# Fitting a minibinder to 2-phosphoglycerate kinase

How does a small protein grip a surface where greasy side chains lie among charges and exposed backbone? Covering hydrocarbon is generally favorable, but a polar group stripped of water needs a new partner. That was the problem posed by a largely helical site on 2-phosphoglycerate kinase from Paramecium.

Here is the target sequence: MMQEGNERKISTITKNDNVLDLVKIKVRLDEHFYIFSRFMISRMLTLSRIKKLDAIQIAKDIKKQLIDRNSLEINSNELEAIIFQTMNKFGYQNNIQKYQMVSNFYRHRTPMIIIIFGAPSIGKSLLANNLAERLNISNVLQTDIVEMVMRSINPEQFNYDGNEDFITKFKKNCRLIRRGVSTDISKCLSEGKAVIIEGSAAMPEYYLEAIDQQDPEDDQQQLQLIASFTQNEIKLKKPQRKDLLLFNQQKKLNTQFKIIFPQPDQDLEDDQQIQKHLKLCKDLDKIDQSHSMILGFLPILSRNDHLYNIENNTSKKIPKDQIEEKLNQFQSIQNELLKQRSKCILLPINLHNLEETLDTMHDIILQKILDQSI

And here is the 69-residue starting binder: MTKQELFEKMLELYENSEDEDNYEEAVYLLMEFVKENSDDYGDVTDEELYNKIYFTPGFLGYIIDQALQ

In silico complex, binder last:
Amino acid sequence: MMQEGNERKISTITKNDNVLDLVKIKVRLDEHFYIFSRFMISRMLTLSRIKKLDAIQIAKDIKKQLIDRNSLEINSNELEAIIFQTMNKFGYQNNIQKYQMVSNFYRHRTPMIIIIFGAPSIGKSLLANNLAERLNISNVLQTDIVEMVMRSINPEQFNYDGNEDFITKFKKNCRLIRRGVSTDISKCLSEGKAVIIEGSAAMPEYYLEAIDQQDPEDDQQQLQLIASFTQNEIKLKKPQRKDLLLFNQQKKLNTQFKIIFPQPDQDLEDDQQIQKHLKLCKDLDKIDQSHSMILGFLPILSRNDHLYNIENNTSKKIPKDQIEEKLNQFQSIQNELLKQRSKCILLPINLHNLEETLDTMHDIILQKILDQSI
Amino acid sequence: MTKQELFEKMLELYENSEDEDNYEEAVYLLMEFVKENSDDYGDVTDEELYNKIYFTPGFLGYIIDQALQ
């Protein structure tokens, strides 16, 4: 019946960080409640530009304070006070307003679509997955997987290119793949969901409206900066070129991106397919995108850095005698994407510091969130 | 079972996907078809493919429709 005095020591268990999660705290918001999650709080803190390790420690400290209360329930205002007090304790008083805006943004479930374009082997998948973790986005649409599934179903649709050159065939394939993701994009916009889309089989012209380029001097400088990143990798690697490229694109950053769907391709003779395509166009046109957060990124890197990625990609082994041909092919895709720079934000890649590239994306996204909060 | 018969079965499951077991079976059937008919299967894990299809029901519906036209 009653245990002898040989029970396990509770104090030993409570020193383990994992034990904190065994105590469930209810947070009351008006007539509803949810279970406190230190992982969700940590992610919102990280999105608000608190260092990841500090965000984890702040969230643990908050949970510990909640456990030290005599109640397994707390109202939302009391929890908010504890969060701000704890943030201030760790020196993040200046982040409190950012946290409030981030928390409000996620509570209202604002549609968020982030598209990462780029040729094969530039590192899109790694960027997309790490960004999804930072933003607490569970849905990453990989167009390469979409393509693989569509090719398995109807390979003839992808193999009829006649005497067309490589880029023309590639763009036709990207157009088909755009159809395969159309419903999920439209649902994201209409239902207030978030998605990151990434892949080599994505052309900006099939996803995004051109961002108005109003200053020819800014475009000329952009071309010079692109050449500096793509052709002069051995020369001075100063952070100033990154800052200049981002500053050059400030008008894009202040402009609202809009999702589009391409018009039907009359190469199709099947009236049923044309009507389905027109229905997708019509369904998208009905959705008000004015409050949605939409961003397109095009990572850029030098030819030598691109070669490095191809040579060091262990998951896709390219025979050494084919590396130069593949690099030329991938570079031709990247050059085509660069022609469409008016539809996306050019993002310099630092192969030696992924976190720097992710921080740049994070700052752009955070600024868009802050701008839309008001 | 023919391709047509397989995708007709997927459509029936998809249309009755308020039952989660039906939805999961449709996803599994598509996943197995892709594994058997993809030239480049080895670059993607079963889990990645399953999750991709499972969490994009609009894509699943599109694929079923394309296969049956």

All the structures and binding effects here were computed, and only experiments could confirm them. Each round was compared with the baseline, meaning the best design up to that point.

## Round 1: F59N

Binder residue F59, in helix 4, lay against the target's V146, V149 and G180, and its backbone hydrogen-bonded to D184. For F59N, we'd expect far weaker binding than the baseline's. No reliable pose emerged, so we can only infer that small, polar asparagine could not replace the ring.

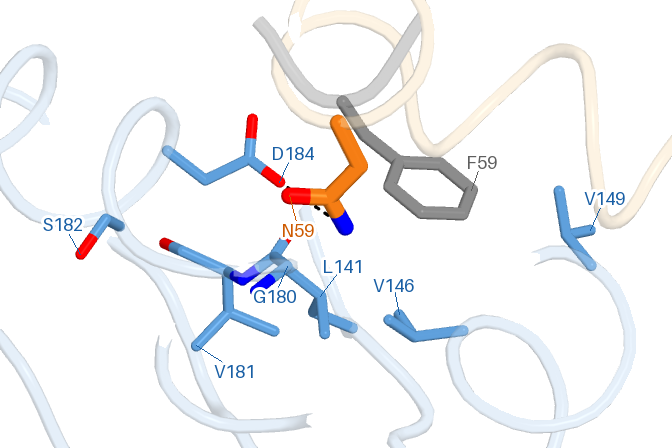
F59N, with the old side chain gray, the new one orange, and target residues, including V146, V149 and D184, blue. Dashes in these pictures mark polar contacts in a single prediction; the discussion ignores those that don't recur across predictions.

## Round 2: Y62Q

One turn along, the binder's Y62 rested on target R179 and G180. Y62Q was predicted to impair binding. Glutamine hydrogen-bonded to target T183 and the backbone of R179, but those bonds apparently did not repay the loss of a broad aromatic surface.

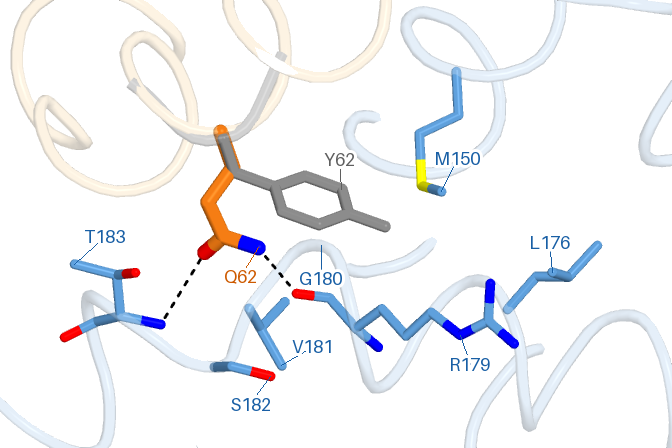
Y62Q beside target R179, G180 and T183.

## Round 3: I63Y

Next door, I63 touched the target's V149, M150 and I153. The binder bearing I63Y was predicted to stick worse than the baseline. Tyrosine kept those partners, but binder T56 lost contact with target D184, and F59 with G180. Perhaps the larger ring displaced its neighbors.

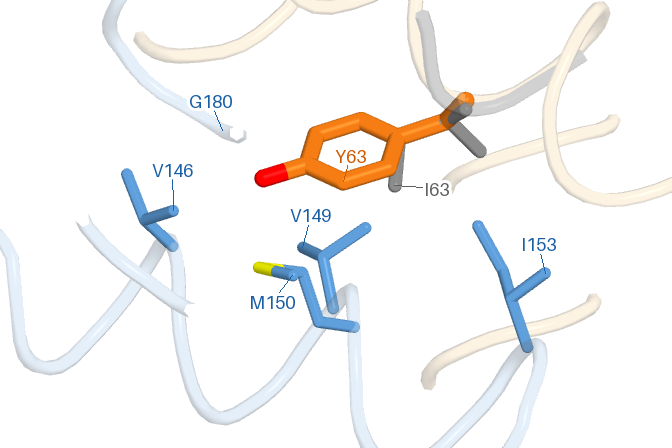
I63Y with target V149, M150 and I153.

## Round 4: F59D

This mutation put a carboxylate where the binder's ring had covered target V146, V149 and G180. The F59D variant lost predicted affinity. Aspartate left the valines and hydrogen-bonded to target S182 and T183, close to D184. Lost hydrophobic contact and repulsion between like charges plausibly both contributed.

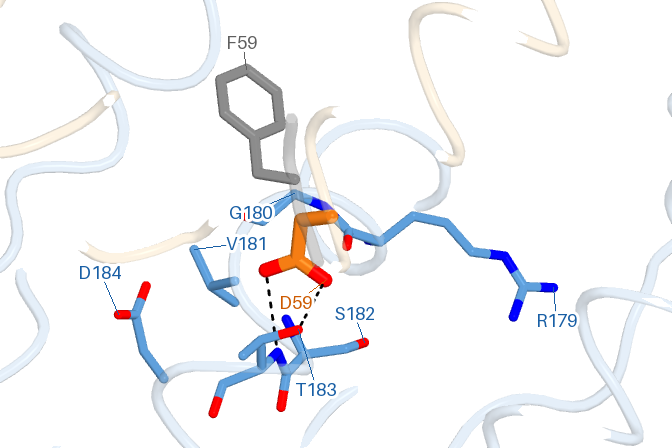
F59D near target S182, T183 and D184, with the old binder laid onto the new pose.

## Round 5: F59Y

Tyrosine added just a hydroxyl to that same ring over the target's valines. For F59Y, we'd expect weaker binding than the baseline's. The ring kept its partners and the residue hydrogen-bonded to target V146's backbone, but the bond to D184 disappeared. Accommodating the hydroxyl may have shifted the binder's backbone.

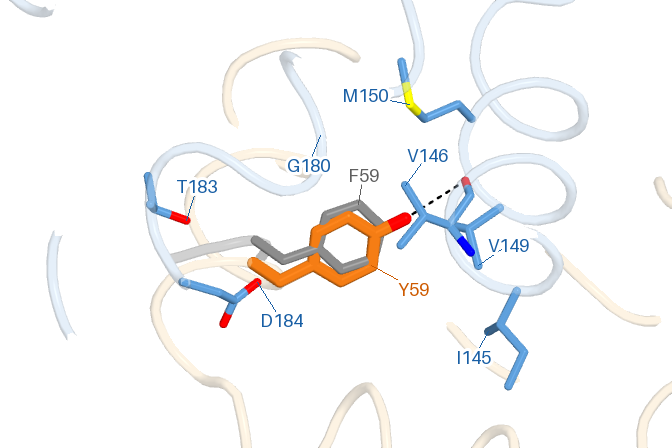
F59Y among target V146, V149, G180 and D184.

## Round 6: D43Q

In a binder loop, D43 leaned on target K316. D43Q was predicted to improve binding, and it joined the baseline. Glutamine touched the same lysine, so the contacts did not explain the gain.

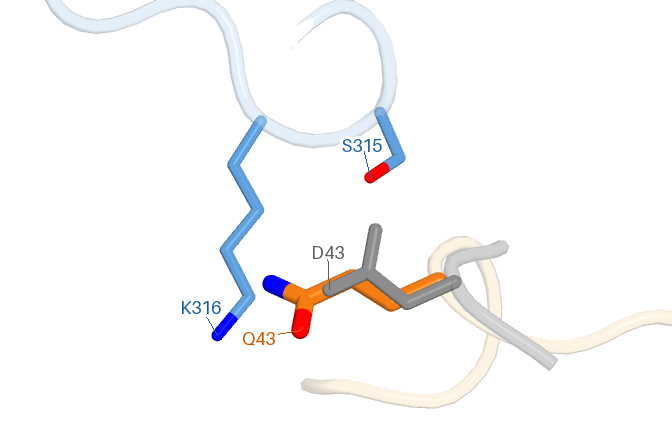
D43Q beside target S315 and K316.

## Round 7: S38A/F59H

The binder's loop residue S38 grazed target M148 and S152, while F59 covered V146, V149, M150 and G180. The binder bearing S38A/F59H was predicted to stick far worse than the baseline, and it could not be placed with confidence. Earlier rounds made the polar histidine the likelier cause, but neither mutation was tried alone.

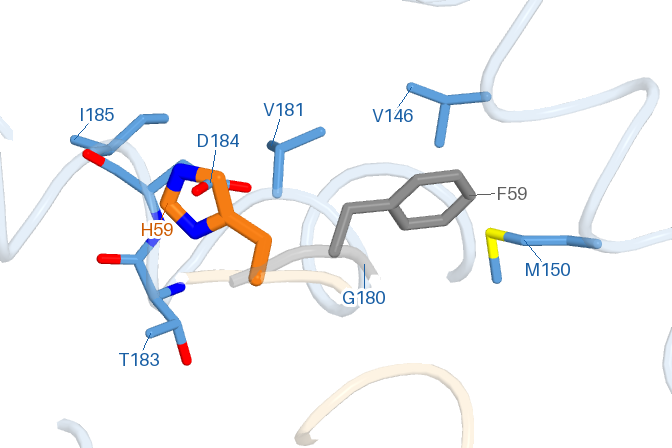
F59H near target V146, M150 and D184, with the variant laid onto the earlier design's pose.

## Round 8: D65S

In this baseline, D65 on binder helix 4 had no consistent partner. The D65S variant roughly kept its predicted affinity and was not carried forward. Serine only brushed target K276, suggesting that little depended on this side chain.

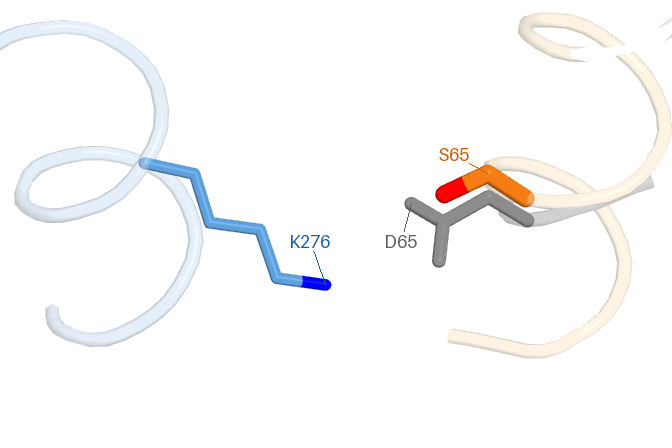
D65S near target K276.

## Round 9: L49P

L49, in binder helix 3, made glancing contact with target I145, M148 and V149. For L49P, we'd expect weaker binding than the baseline's. Proline instead skimmed target N129, and hydrogen bonds from binder K52 to V140 and G58 to D184 were lost. Lacking a backbone NH, proline may have distorted the helix and shifted the binder.

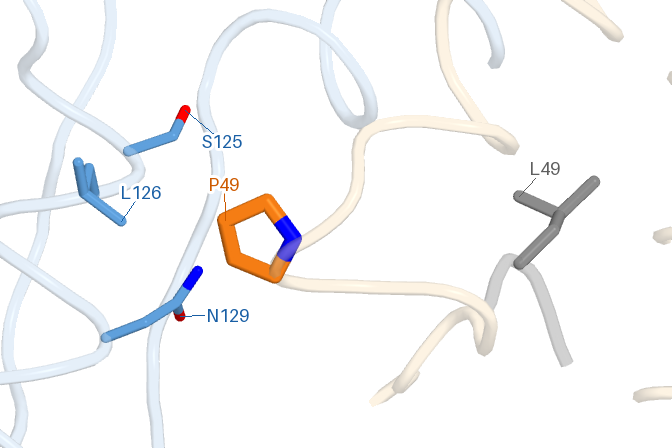
L49P near target S125, L126 and N129, with the old binder laid onto the new pose.

## Round 10: L30I

On binder helix 2, L30 met target V149. L30I was computed to weaken binding. Isoleucine scarcely reached target I153, and binder I63 lost V149 and M150. The two isomers are similarly greasy, so branching nearer the backbone likely spoiled the fit.

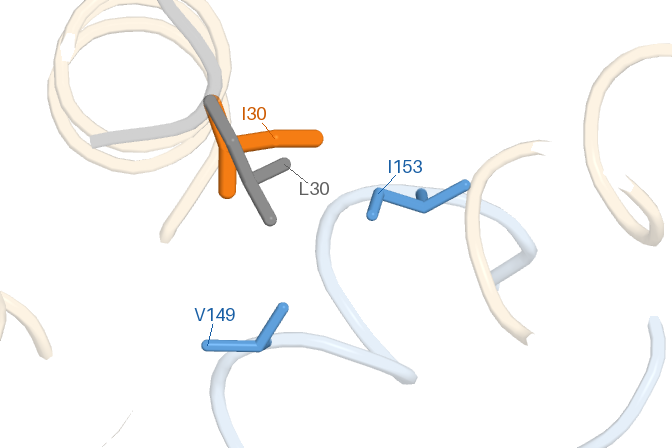
L30I with target V149 and I153.

## Round 11: F33Y/Y41Q

F33, also on binder helix 2, sat against target I153, while Y41 in a loop lightly touched M148. The binder bearing F33Y/Y41Q was predicted to stick better than the baseline, and both mutations were kept. Y33 stayed on I153, Q41 had no lasting contact, and binder Q43 gained a hydrogen bond to target S315's backbone. Either mutation, or both, could have been responsible.

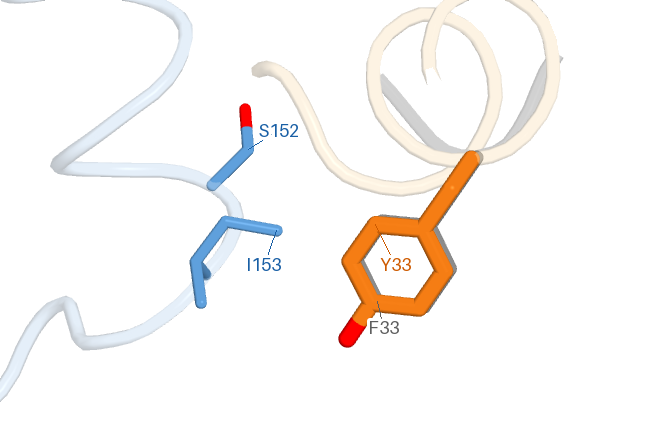
F33Y beside target S152 and I153.

## Round 12: Q69E

The binder's terminal Q69 hovered at the edge of target Q272, Q273 and K276. The Q69E variant held about the same computed affinity, leaving the baseline unchanged. Glutamate formed a salt bridge with K276 as binder D65 lost its own, so one acid seemingly just replaced another.

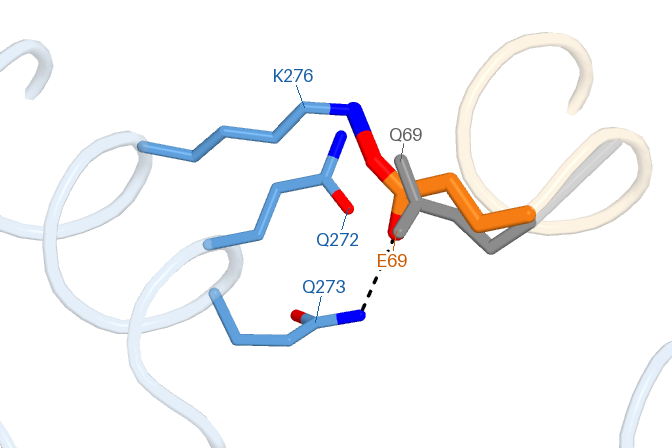
Q69E with target Q272, Q273 and K276.

## Round 13: Q43S

The binder's Q43 touched target K316 and hydrogen-bonded to the backbone of S315. For Q43S, we'd expect weaker binding than the baseline's. Serine gave up both interactions and merely grazed S315. Since aspartate had also ranked below glutamine, reach may have mattered here.

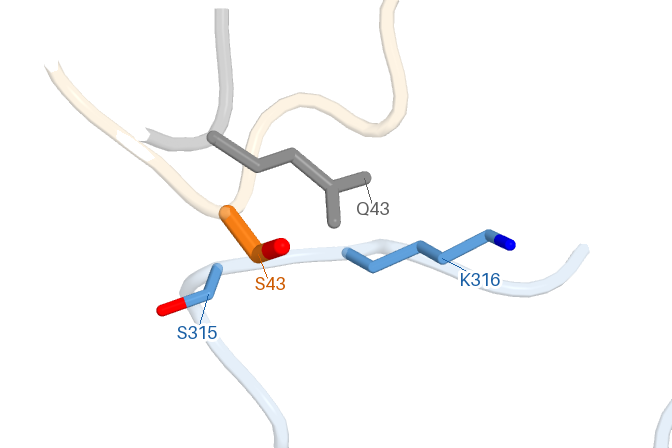
Q43S beside target S315 and K316.

## Round 14: Q66I

Q66, on binder helix 4, made only faint contact with target N154 and Q273. Q66I made no real difference to predicted binding and was not retained. Isoleucine settled on target I153, but binder L30 lost V149 and Q43 lost its bond to S315. Gains and losses across the interface may have cancelled.

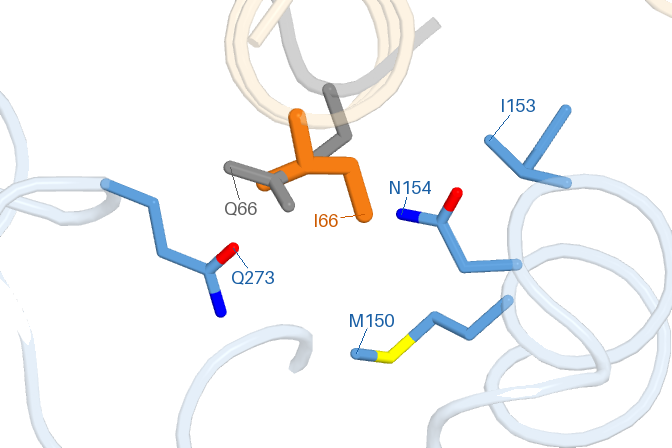
Q66I near target I153, N154 and Q273.

## Round 15: F59I

Here a branched hydrocarbon replaced the binder's ring over target V146, V149, M150 and G180. The binder bearing F59I was predicted to stick worse than the baseline. Isoleucine kept the valines and glycine but lost M150 and the backbone bond to D184. Hydrophobicity apparently fell short without phenylalanine's size and shape.

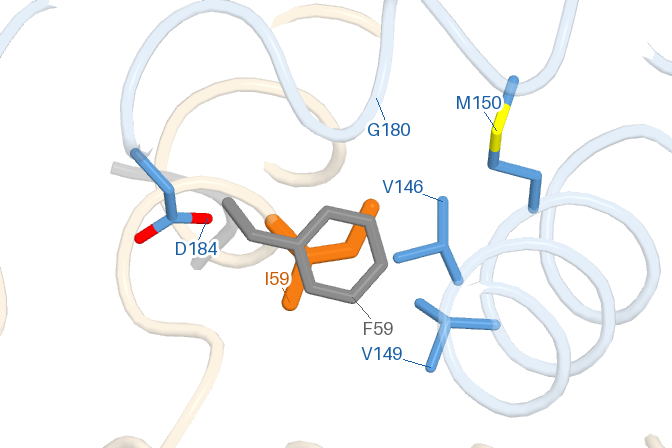
F59I among target V146, V149, M150 and D184.

## Round 16: K52Q

On binder helix 3, K52 hydrogen-bonded to target V140's backbone and lay along Q142 and I145. The K52Q variant gained predicted affinity and became the baseline. Glutamine bonded to the backbone of Q142 and touched I145 and V146, while binder V44 gained contact with I145 and M148. The shorter, neutral side chain may have allowed a closer fit.

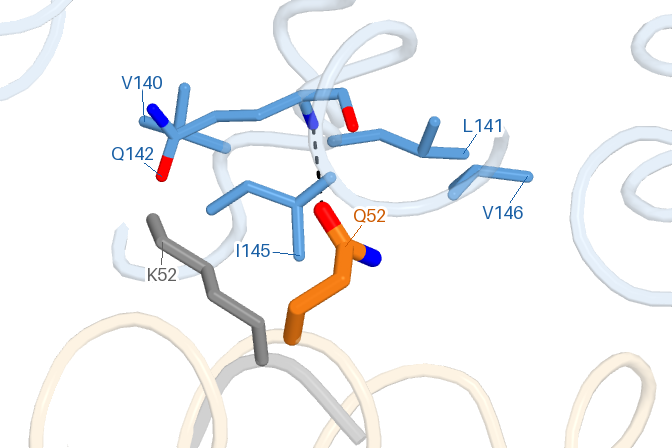
K52Q with target V140, Q142, I145 and V146.

## What this target wants from a binder

The best design of the series carried F33Y/Y41Q/D43Q/K52Q, and its predicted binding was far better than the starting binder's.

Its sequence was: MTKQELFEKMLELYENSEDEDNYEEAVYLLMEYVKENSDDQGQVTDEELYNQIYFTPGFLGYIIDQALQ

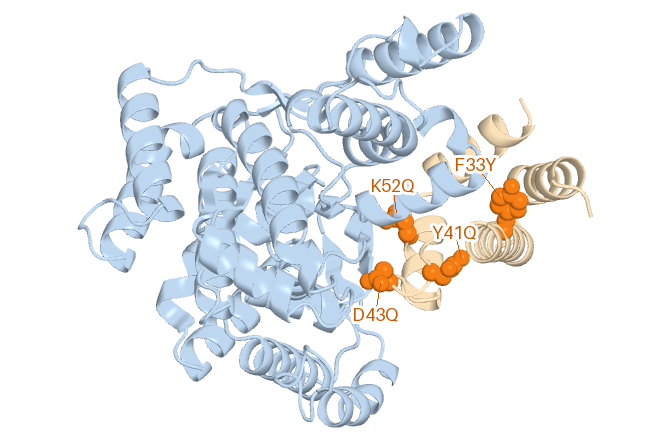
The final complex, with the target pale blue, the binder pale orange, and side chains that differ from the start as orange spheres.

The predictions favored closely fitted hydrophobic side chains over the target's V146, V149, M150 and I153. On the binder, that meant phenylalanine at 59, with its backbone bonded to target D184, along with isoleucine at 63 and leucine at 30. Beside them, tyrosine at 62 covered target R179 and G180.

Around that core, they favored glutamines at binder positions 43 and 52, each reaching the target's backbone. Y33 and Q41 were supported only as a pair, and positions 65, 66 and 69 tolerated the mutations tried.

They argued against polar or smaller replacements at 59, glutamine at 62, a bulky ring at 63, branching near the backbone at 30, a short side chain at 43 and proline at 49. In these models, new hydrogen bonds did not make up for disturbing a well-fitted core.